# Editing a minibinder against a Bacillaceae ferredoxin subunit

The target was the nitrite reductase/ring-hydroxylating ferredoxin subunit from Bacillaceae.

Target sequence: MAFCIGELSHIPAGKALITEINGTSIGIFFEDGEVYAVRNVCPHKLAPICEGAVCGTMLPSKPSQFEFGLEGKVLRCPWHGWEFSLETGEALFGISNRKVKTYPVEVKDGMIYVEMG

Starting binder sequence: QPPRYYNAIRLQNEEGEALGIFNMISDKPSDFFNKKENVEIKNSAEKFIKKIYEKYKPYMDEDDKEDFEEFKKIVYEYEDKIIYQEFSEEIEQ

The two are predicted to dock like this:
Amino acid sequence: MAFCIGELSHIPAGKALITEINGTSIGIFFEDGEVYAVRNVCPHKLAPICEGAVCGTMLPSKPSQFEFGLEGKVLRCPWHGWEFSLETGEALFGISNRKVKTYPVEVKDGMIYVEMG
Amino acid sequence: QPPRYYNAIRLQNEEGEALGIFNMISDKPSDFFNKKENVEIKNSAEKFIKKIYEKYKPYMDEDDKEDFEEFKKIVYEYEDKIIYQEFSEEIEQ
Repeated sequence: MAFCIGELSHIPAGKALITEINGTSIGIFFEDGEVYAVRNVCPHKLAPICEGAVCGTMLPSKPSQFEFGLEGKVLRCPWHGWEFSLETGEALFGISNRKVKTYPVEVKDGMIYVEMG
Repeated sequence: QPPRYYNAIRLQNEEGEALGIFNMISDKPSDFFNKKENVEIKNSAEKFIKKIYEKYKPYMDEDDKEDFEEFKKIVYEYEDKIIYQEFSEEIEQ
């Protein structure tokens, strides 16, 4: 069932717009022209993950090299820093098979619609 | 508000495949890291674990200690086949 959340323009820059849909806390992100809907629960210790940073992360690289990437595509939990793909909800770098729950979302005529259930 | 720090120690093989990671966030004022400061090459498991534990123990909560025990198992499993990266970043806000 699709729920209208509000206007795309109301999503704060660099932060989630946190809303509640049927008793579930959900964060809506707008990053690099893409909209994401994420359940506000970290699978590690149940932190409010949507209050965390949207960031990039250090990529695999050779010794003495820094390769930074995925800017705007990583959601980092505010409690212990576990990192998840904003796009897929998967935990990064094999830390866990646990995932953050994500929901299908689309924008029609400047309005945000989240698909739940 | 005192600054908070994100710290990650990522283990990888020579091909760059992830083997394990230890993450933590602390509100301690240590300036021992600025973001992207160090990338370290492999160490013996025991020596590496002791170094990391001594460095981070004062800032670990109980959840961090549980995570560290799991991290140690990975280090012992792979020993001298490990390359690690250490990444620190000050968290704004």

The structures were computed rather than measured, as was every effect on binding, which reflects how a prediction model judged the interface.

## Step 1: Y6E and D61W

The binder's Y6, on strand 1, lay against target R76 and G81 and hydrogen-bonded to target E83. Its loop residue D61 hydrogen-bonded to target H80.

For Y6E with D61W, the model predicted greatly impaired binding, so the starting sequence remained the working design. No reliable bound structure emerged. Glutamate may have repelled target E83, and tryptophan may have lost the bond to H80, but the effects could not be separated.

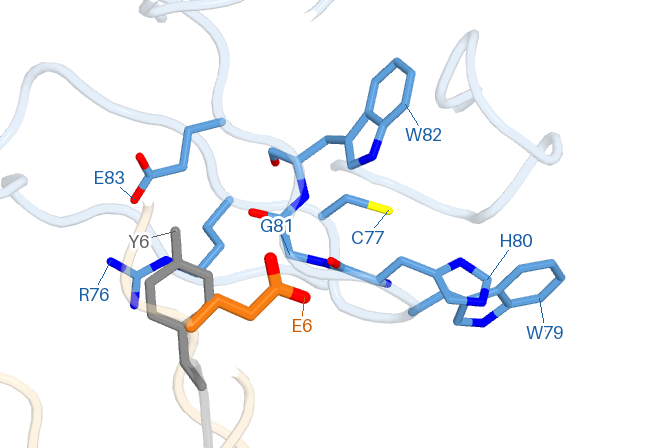
Y6E near target R76, G81 and E83, with the old side chain gray, the new one orange and target residues blue. Each close-up shows one of several predicted models, with close polar atoms joined by dashes; the text counts only contacts that most of the models share.

## Step 2: Q12W and N23M

Binder Q12, on strand 1, hydrogen-bonded to the backbone of target S61. N23, on binder strand 2, only grazed target H80, G81, W82 and I95.

With the working design as the baseline, Q12W and N23M sharply lowered predicted affinity and were dropped. The new contacts were uncertain. Replacing the amide that reached the target backbone with a bulky ring was one plausible cause.

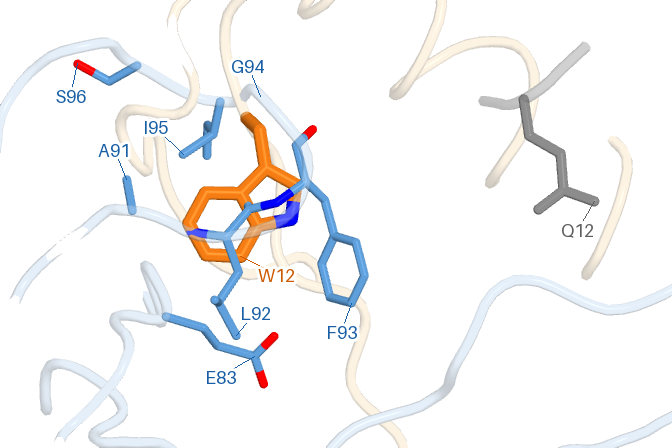
Q12W shown with target L92, F93 and I95.

## Step 3: R10L

R10, on binder strand 1, hydrogen-bonded to the backbone of target L59 and rested against target F93.

Modelled engagement of the target intensified greatly with R10L, and this variant became the working design. The leucine nestled among target M58, P60 and F93, while binder F87 gained contact with target F68. This nonpolar patch probably suited leucine better than arginine, whose charge is costly to remove from water, even though a hydrogen bond was lost.

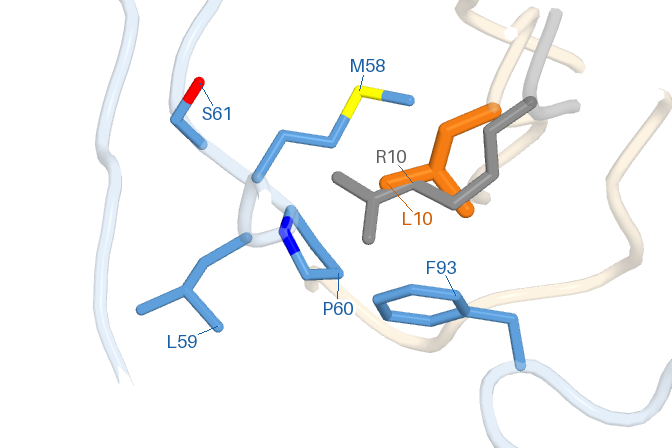
R10L beside target M58, L59, P60 and F93.

## Step 4: D61Y, D63E, D67N and E89H

Four acidic binder residues changed. D61 and helix 2's D63 hydrogen-bonded to target H80, and D63 also formed a salt bridge with target K45. Along that helix, D67 hydrogen-bonded to target H44 and W82, while strand 3's E89 paired with target R76.

In this variant, the binder's predicted hold on the target was much weaker, and the edits were discarded. The complex could not be modelled reliably. Removing three negative charges probably disrupted the polar contacts, though no single edit could be blamed.

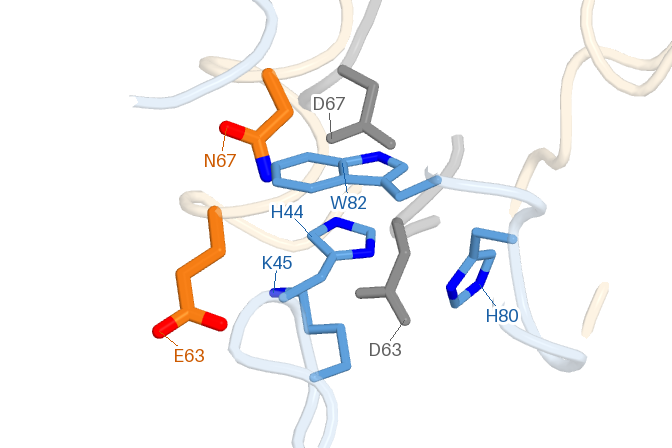
D63E and D67N near target H44, K45, H80 and W82.

## Step 5: D67W

D67W alone replaced the binder aspartate that hydrogen-bonded to target H44 and W82.

Versus the working design, the variant was expected to be by far the weaker binder and was not kept. Its placement was uncertain, but a large indole probably could not stand in for a compact hydrogen-bond acceptor.

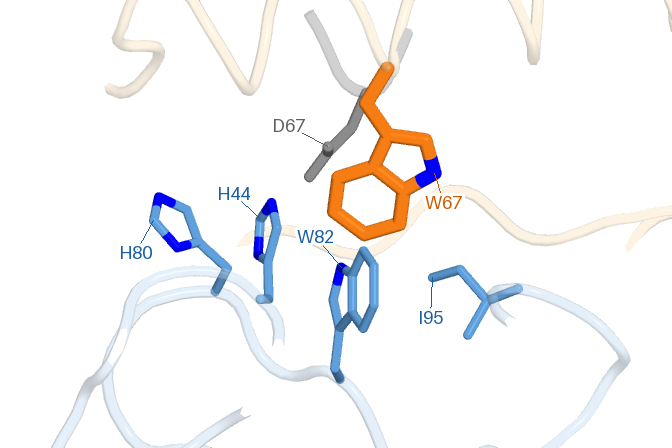
D67W with target H44, H80 and W82.

## Step 6: E66K

E66, on binder helix 2, formed a salt bridge with target K45. E66K reversed its charge.

The model indicated severely impaired binding, so glutamate stayed. Although no trustworthy pose resulted, the likely explanation was that an attraction had become a repulsion between two lysines.

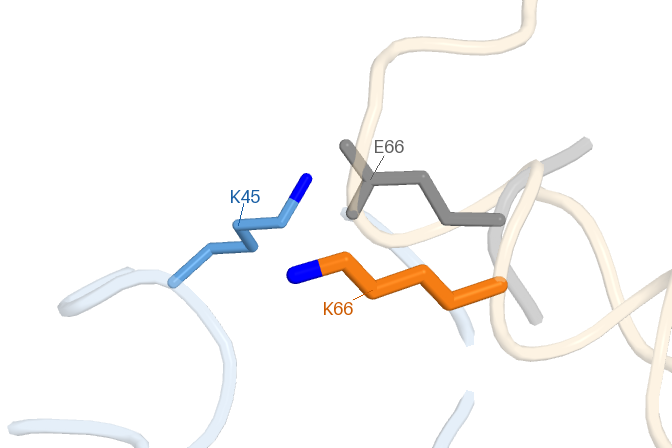
E66K and target K45.

## Step 7: A18L

A18L enlarged a binder loop residue that sat against target F93.

Relative to the working design, it lowered computed affinity greatly and was set aside. The model could not place the variant with confidence. Leucine is chemically compatible with phenylalanine, so lack of room may have been the problem.

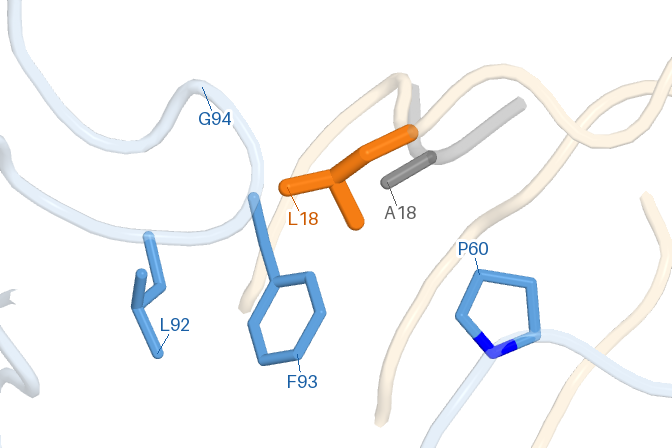
A18L near target P60, L92 and F93.

## Step 8: K36I, D67S, Q85H and E89D

The binder's loop residue K36 and strand 3 residue Q85 hydrogen-bonded to target S61, with Q85 also reaching the backbone of target L59. Binder D67 bonded to target H44 and W82, and binder E89 to target R76.

Predicted engagement waned sharply with the four edits, and none was retained. No dependable contacts could be read. Polar bonds need the right reach and direction, so even shortening glutamate to aspartate might have contributed.

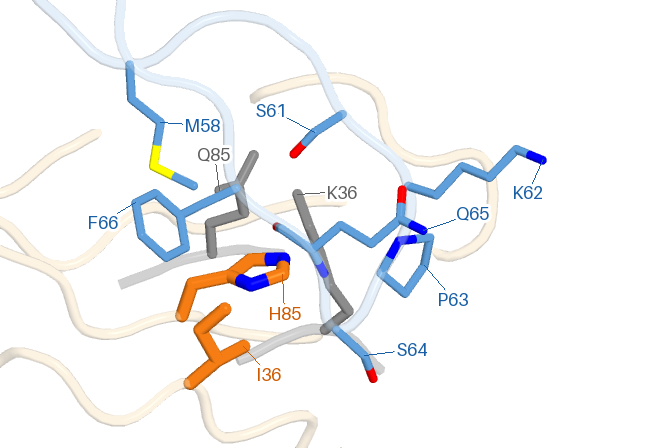
Q85H and K36I beside target M58, S61, K62 and F66.

## Step 9: L10R, I21G, D64N and I83V

Binder L10 contacted target M58, P60 and F93, and strand 2's I21 leaned on target F93 and I95. Helix 2's D64 brushed target H80, while strand 3's I83 met target P63.

The variant's modelled hold was far weaker, leaving the working design unchanged. Its bound arrangement was unresolved. Undoing R10L probably contributed, and flexible glycine may have destabilized strand 2.

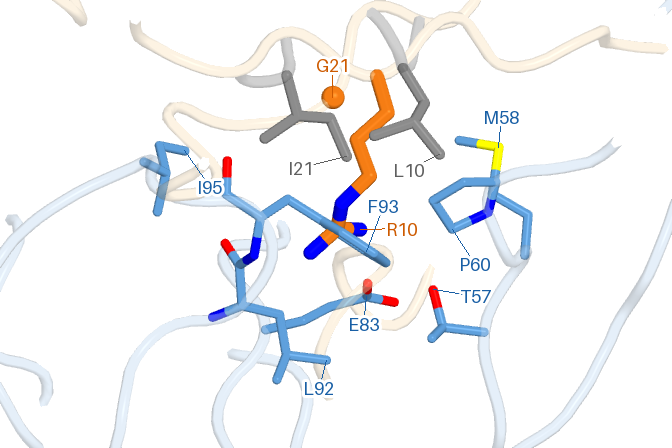
L10R and I21G with target M58, P60, F93 and I95.

## Step 10: I21V, D61Q, D67N and E89M

These edits trimmed binder I21, which touched target F93 and I95, and neutralized three binder acids: D61 at target H80, D67 at target H44 and W82, and E89 at target R76.

Against the working design, this was predicted to be a much weaker binder and was rejected. No convincing complex formed in the model. As in step 4, losing those acids was a plausible, unisolated cause.

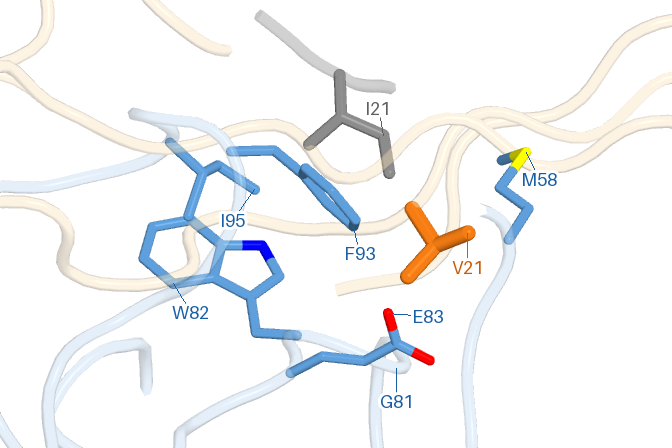
I21V near target M58, F93 and I95.

## Step 11: M24I and I25M

On binder strand 2, M24 scarcely reached target H80, whereas I25 fitted against target P78, H80 and G81.

The prediction for M24I with I25M was greatly impaired binding, and both were dropped. Without a reliable pose, the cause stayed open. Flexible methionine may have fitted position 25 less well than branched isoleucine, or M24I may have disturbed the binder's own packing.

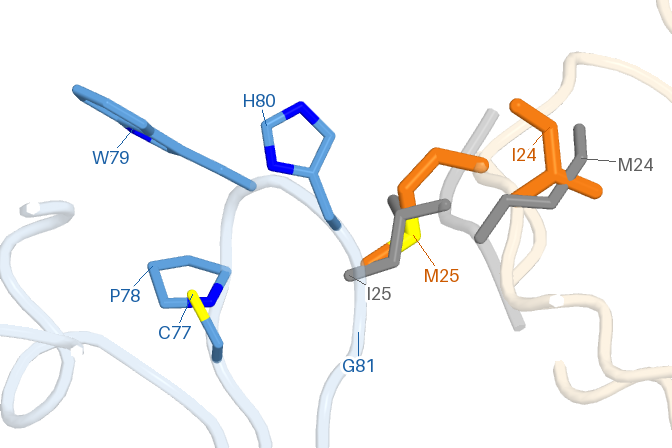
I25M and M24I alongside target P78, W79, H80 and G81.

## Step 12: N23I and F87W

In the working design, binder N23 hydrogen-bonded to the backbone of target G81 and touched target W82. F87, on binder strand 3, contacted target M58, F66 and F68.

From that baseline, N23I and F87W steeply lowered predicted affinity and were not adopted. The new geometry was uncertain. Isoleucine's side chain cannot hydrogen-bond and tryptophan takes more space, so either might have been responsible.

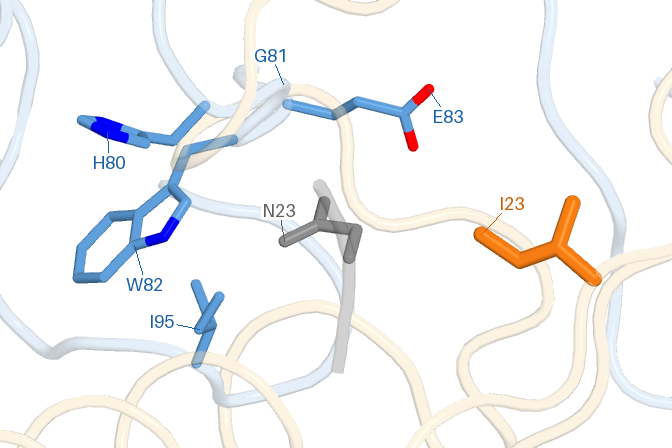
N23I near target H80, G81 and W82.

## Step 13: L19K

L19K put a charge on binder strand 2, where leucine had only skimmed target F93.

Computed engagement persisted essentially unchanged, and the working design kept leucine. Lysine made similarly slight contact with target F93, suggesting that this position contributed little. Nearby, binder N23 exchanged its hydrogen bond to target G81 for simple packing and lost contact with target W82.

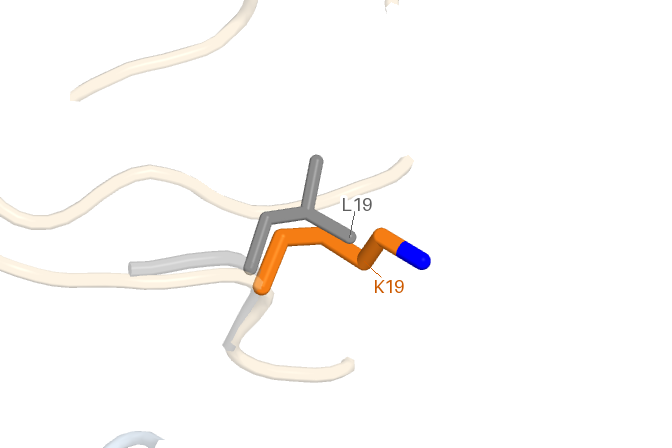
L19K, with no target residue close enough to be drawn.

## Step 14: I21F

I21F substituted an aromatic ring for the binder isoleucine lying against target F93 and I95.

The binder's predicted hold became much weaker, and the edit was discarded. The model settled on no reliable arrangement. A broad, rigid ring may have been hard to accommodate here, despite its nonpolar neighbors.

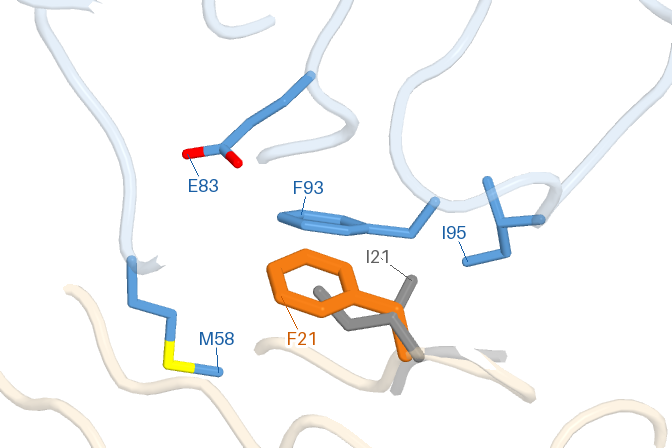
I21F with target M58, E83, F93 and I95.

## Step 15: L10V, Q12H, I21L and D64S

Binder L10 occupied the patch of target M58, P60 and F93, while binder Q12 touched target P60 and bonded to the S61 backbone. Binder I21 met target F93 and I95, and binder D64 grazed target H80.

Versus the working design, the variant was expected to bind far more weakly and was left behind. No secure contacts were available to explain this. Valine's shorter reach or the loss of glutamine's hydrogen bond could have mattered.

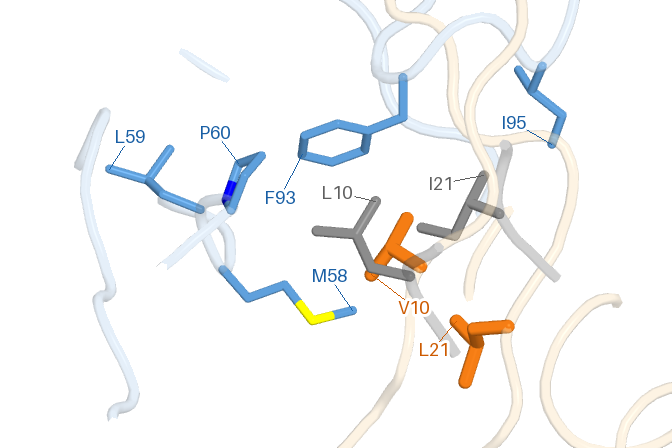
I21L and L10V near target M58, P60, F93 and I95.

## Step 16: I21K, N23Q, D64T and F87S

Binder I21 rested on target F93 and I95, and binder N23 engaged target G81 and W82. Binder D64 lightly touched target H80, while binder F87 covered target M58, F66 and F68.

The model predicted improved binding, and all four edits entered the working design. Binder K21 hydrogen-bonded to target T57 and formed a salt bridge with target E83, while Q23 lay against target G81 and W82. Binder T64 and S87 only brushed target H80 and M58, respectively, and binder K36 gained a hydrogen bond to the backbone of target K62.

Lysine's long, flexible chain could reach polar partners that isoleucine could not bond to, which may have outweighed the lost packing. Its contribution was not isolated, however.

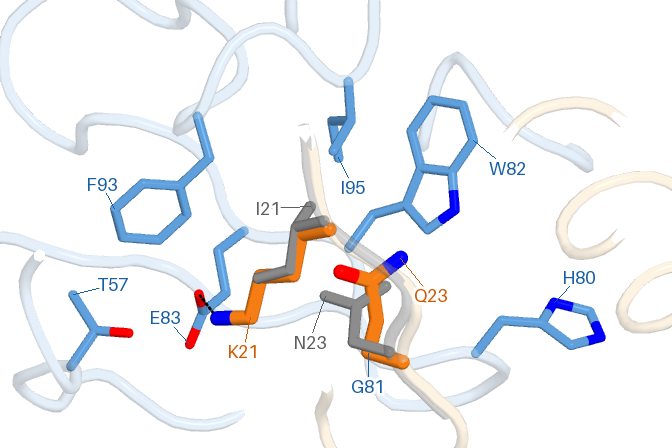
N23Q and I21K with target T57, G81, W82 and E83.

## Step 17: Y6L and N34S

Binder Y6 still contacted target R76 and G81 and hydrogen-bonded to target E83. N34, in a binder loop, touched target F66.

Compared with the new working design, Y6L and N34S greatly lowered predicted affinity and were dropped. Leucine retained only the contact with target R76, and serine had no steady partner. Binder Q23 gained backbone hydrogen bonds to target H80 and G81, but I25 lost target P78 and D67 lost its bond to target W82. Together with step 1, this suggested a role for tyrosine's ring and hydroxyl, although Y6 never changed alone.

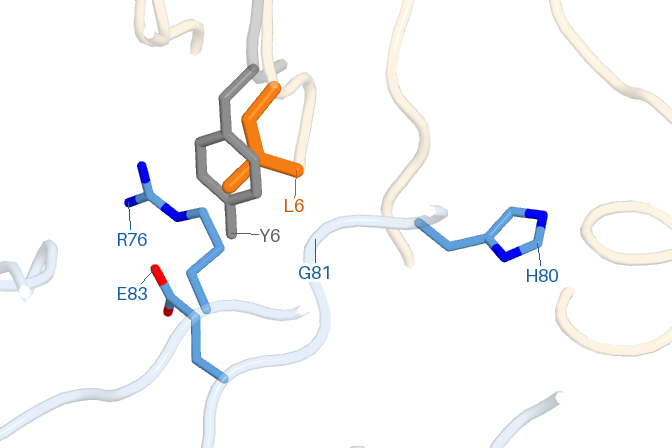
Y6L beside target R76, G81 and E83.

## Step 18: I25L, K35R, N38Q and E89Q

Binder I25 lay along target P78 through G81, and binder E89 formed a salt bridge with target R76. Among the binder's loop residues, K35 grazed target F66 and N38 had no consistent contact.

Modelled engagement waned greatly, so none of the edits was carried forward. Binder L25 merely brushed target W79, R35 skimmed target S64, and Q38 found no steady partner. Binder Q89 held target R76 by a hydrogen bond. The lost packing and charge pairing probably outweighed new contacts from binder Q85 and S87 to target M58.

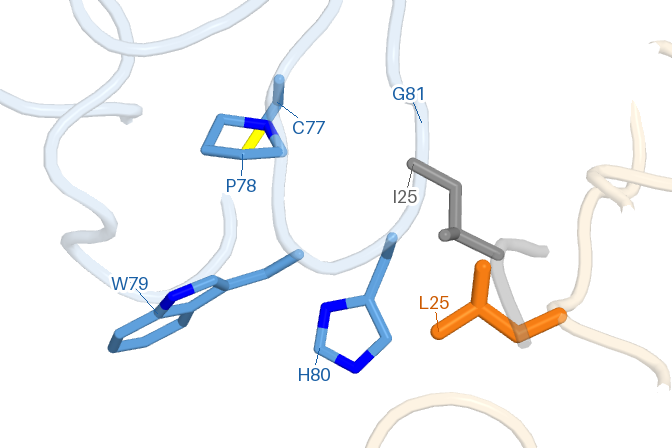
I25L next to target P78, W79, H80 and G81.

## Step 19: N38P and I83Y

The binder's loop residue N38 had no lasting target contact, and I83, on strand 3, by now only just reached target P63.

Versus the working design, the variant with N38P and I83Y was predicted to be the stronger binder, and both edits were kept. Proline settled against target K62 and P63, and tyrosine also packed against target P63. Binder K35 gained contact with target F66, and binder E37 with target S64 and Q65. Meanwhile, binder N34 lost target F66 and binder K36 lost its hydrogen bonds to target S61. The two rings probably gave this target loop a closer-fitting surface, though their shares were unknown.

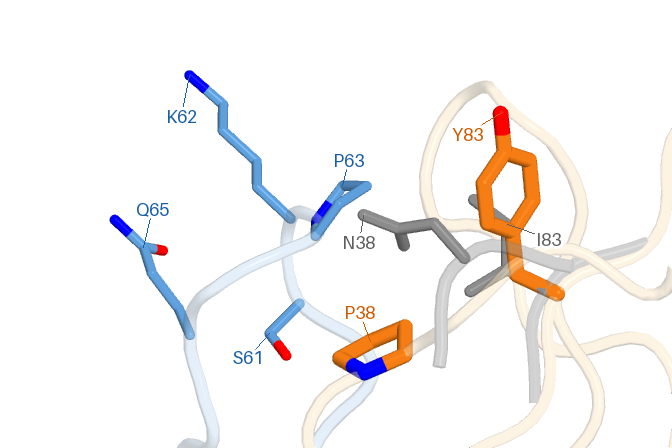
N38P and I83Y with target S61, K62, P63 and Q65.

## The final design

The best design came from step 19 and carried R10L, I21K, N23Q, N38P, D64T, I83Y and F87S. It was predicted to bind far better than the start, with a confidently modelled interface.

Final sequence: QPPRYYNAILLQNEEGEALGKFQMISDKPSDFFNKKEPVEIKNSAEKFIKKIYEKYKPYMDEDTKEDFEEFKKIVYEYEDKIYYQESSEEIEQ

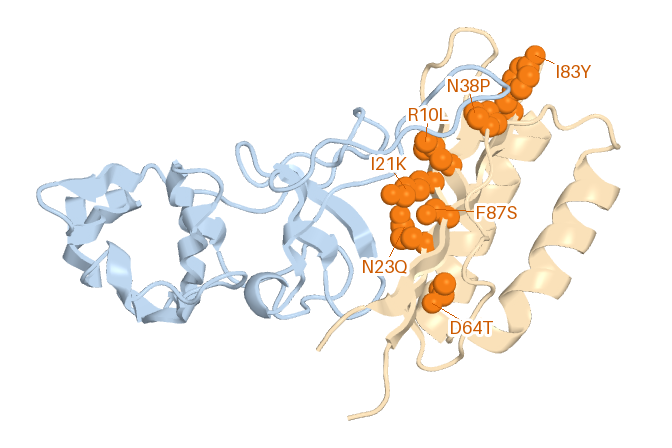
The whole final complex, with the target pale blue, the binder pale orange and side chains that differ from the start as orange spheres.

## What this target wants from a binder

The predictions favored closely fitted nonpolar side chains: leucine at binder position 10 against target M58 and P60, alanine at 18 against target F93, and isoleucine at 25 along target P78 through G81. R10L was the only gain traced to a single edit.

They also favored keeping binder acids D61, D63, E66 and D67 facing target H44, K45, H80 and W82, and binder E89 facing target R76. Single edits supported this only at 66 and 67. Binder Y6, Q12 and Q85 supplied further hydrogen bonds, and every variant replacing one fared much worse, always alongside other edits.

In combination, the predictions favored lysine at binder position 21 toward target T57 and E83, glutamine at 23 against target G81 and W82, and proline at 38 with tyrosine at 83 around target P63. They argued against added bulk at 18, aromatic rings at 21 or 67, and positive charge at 66.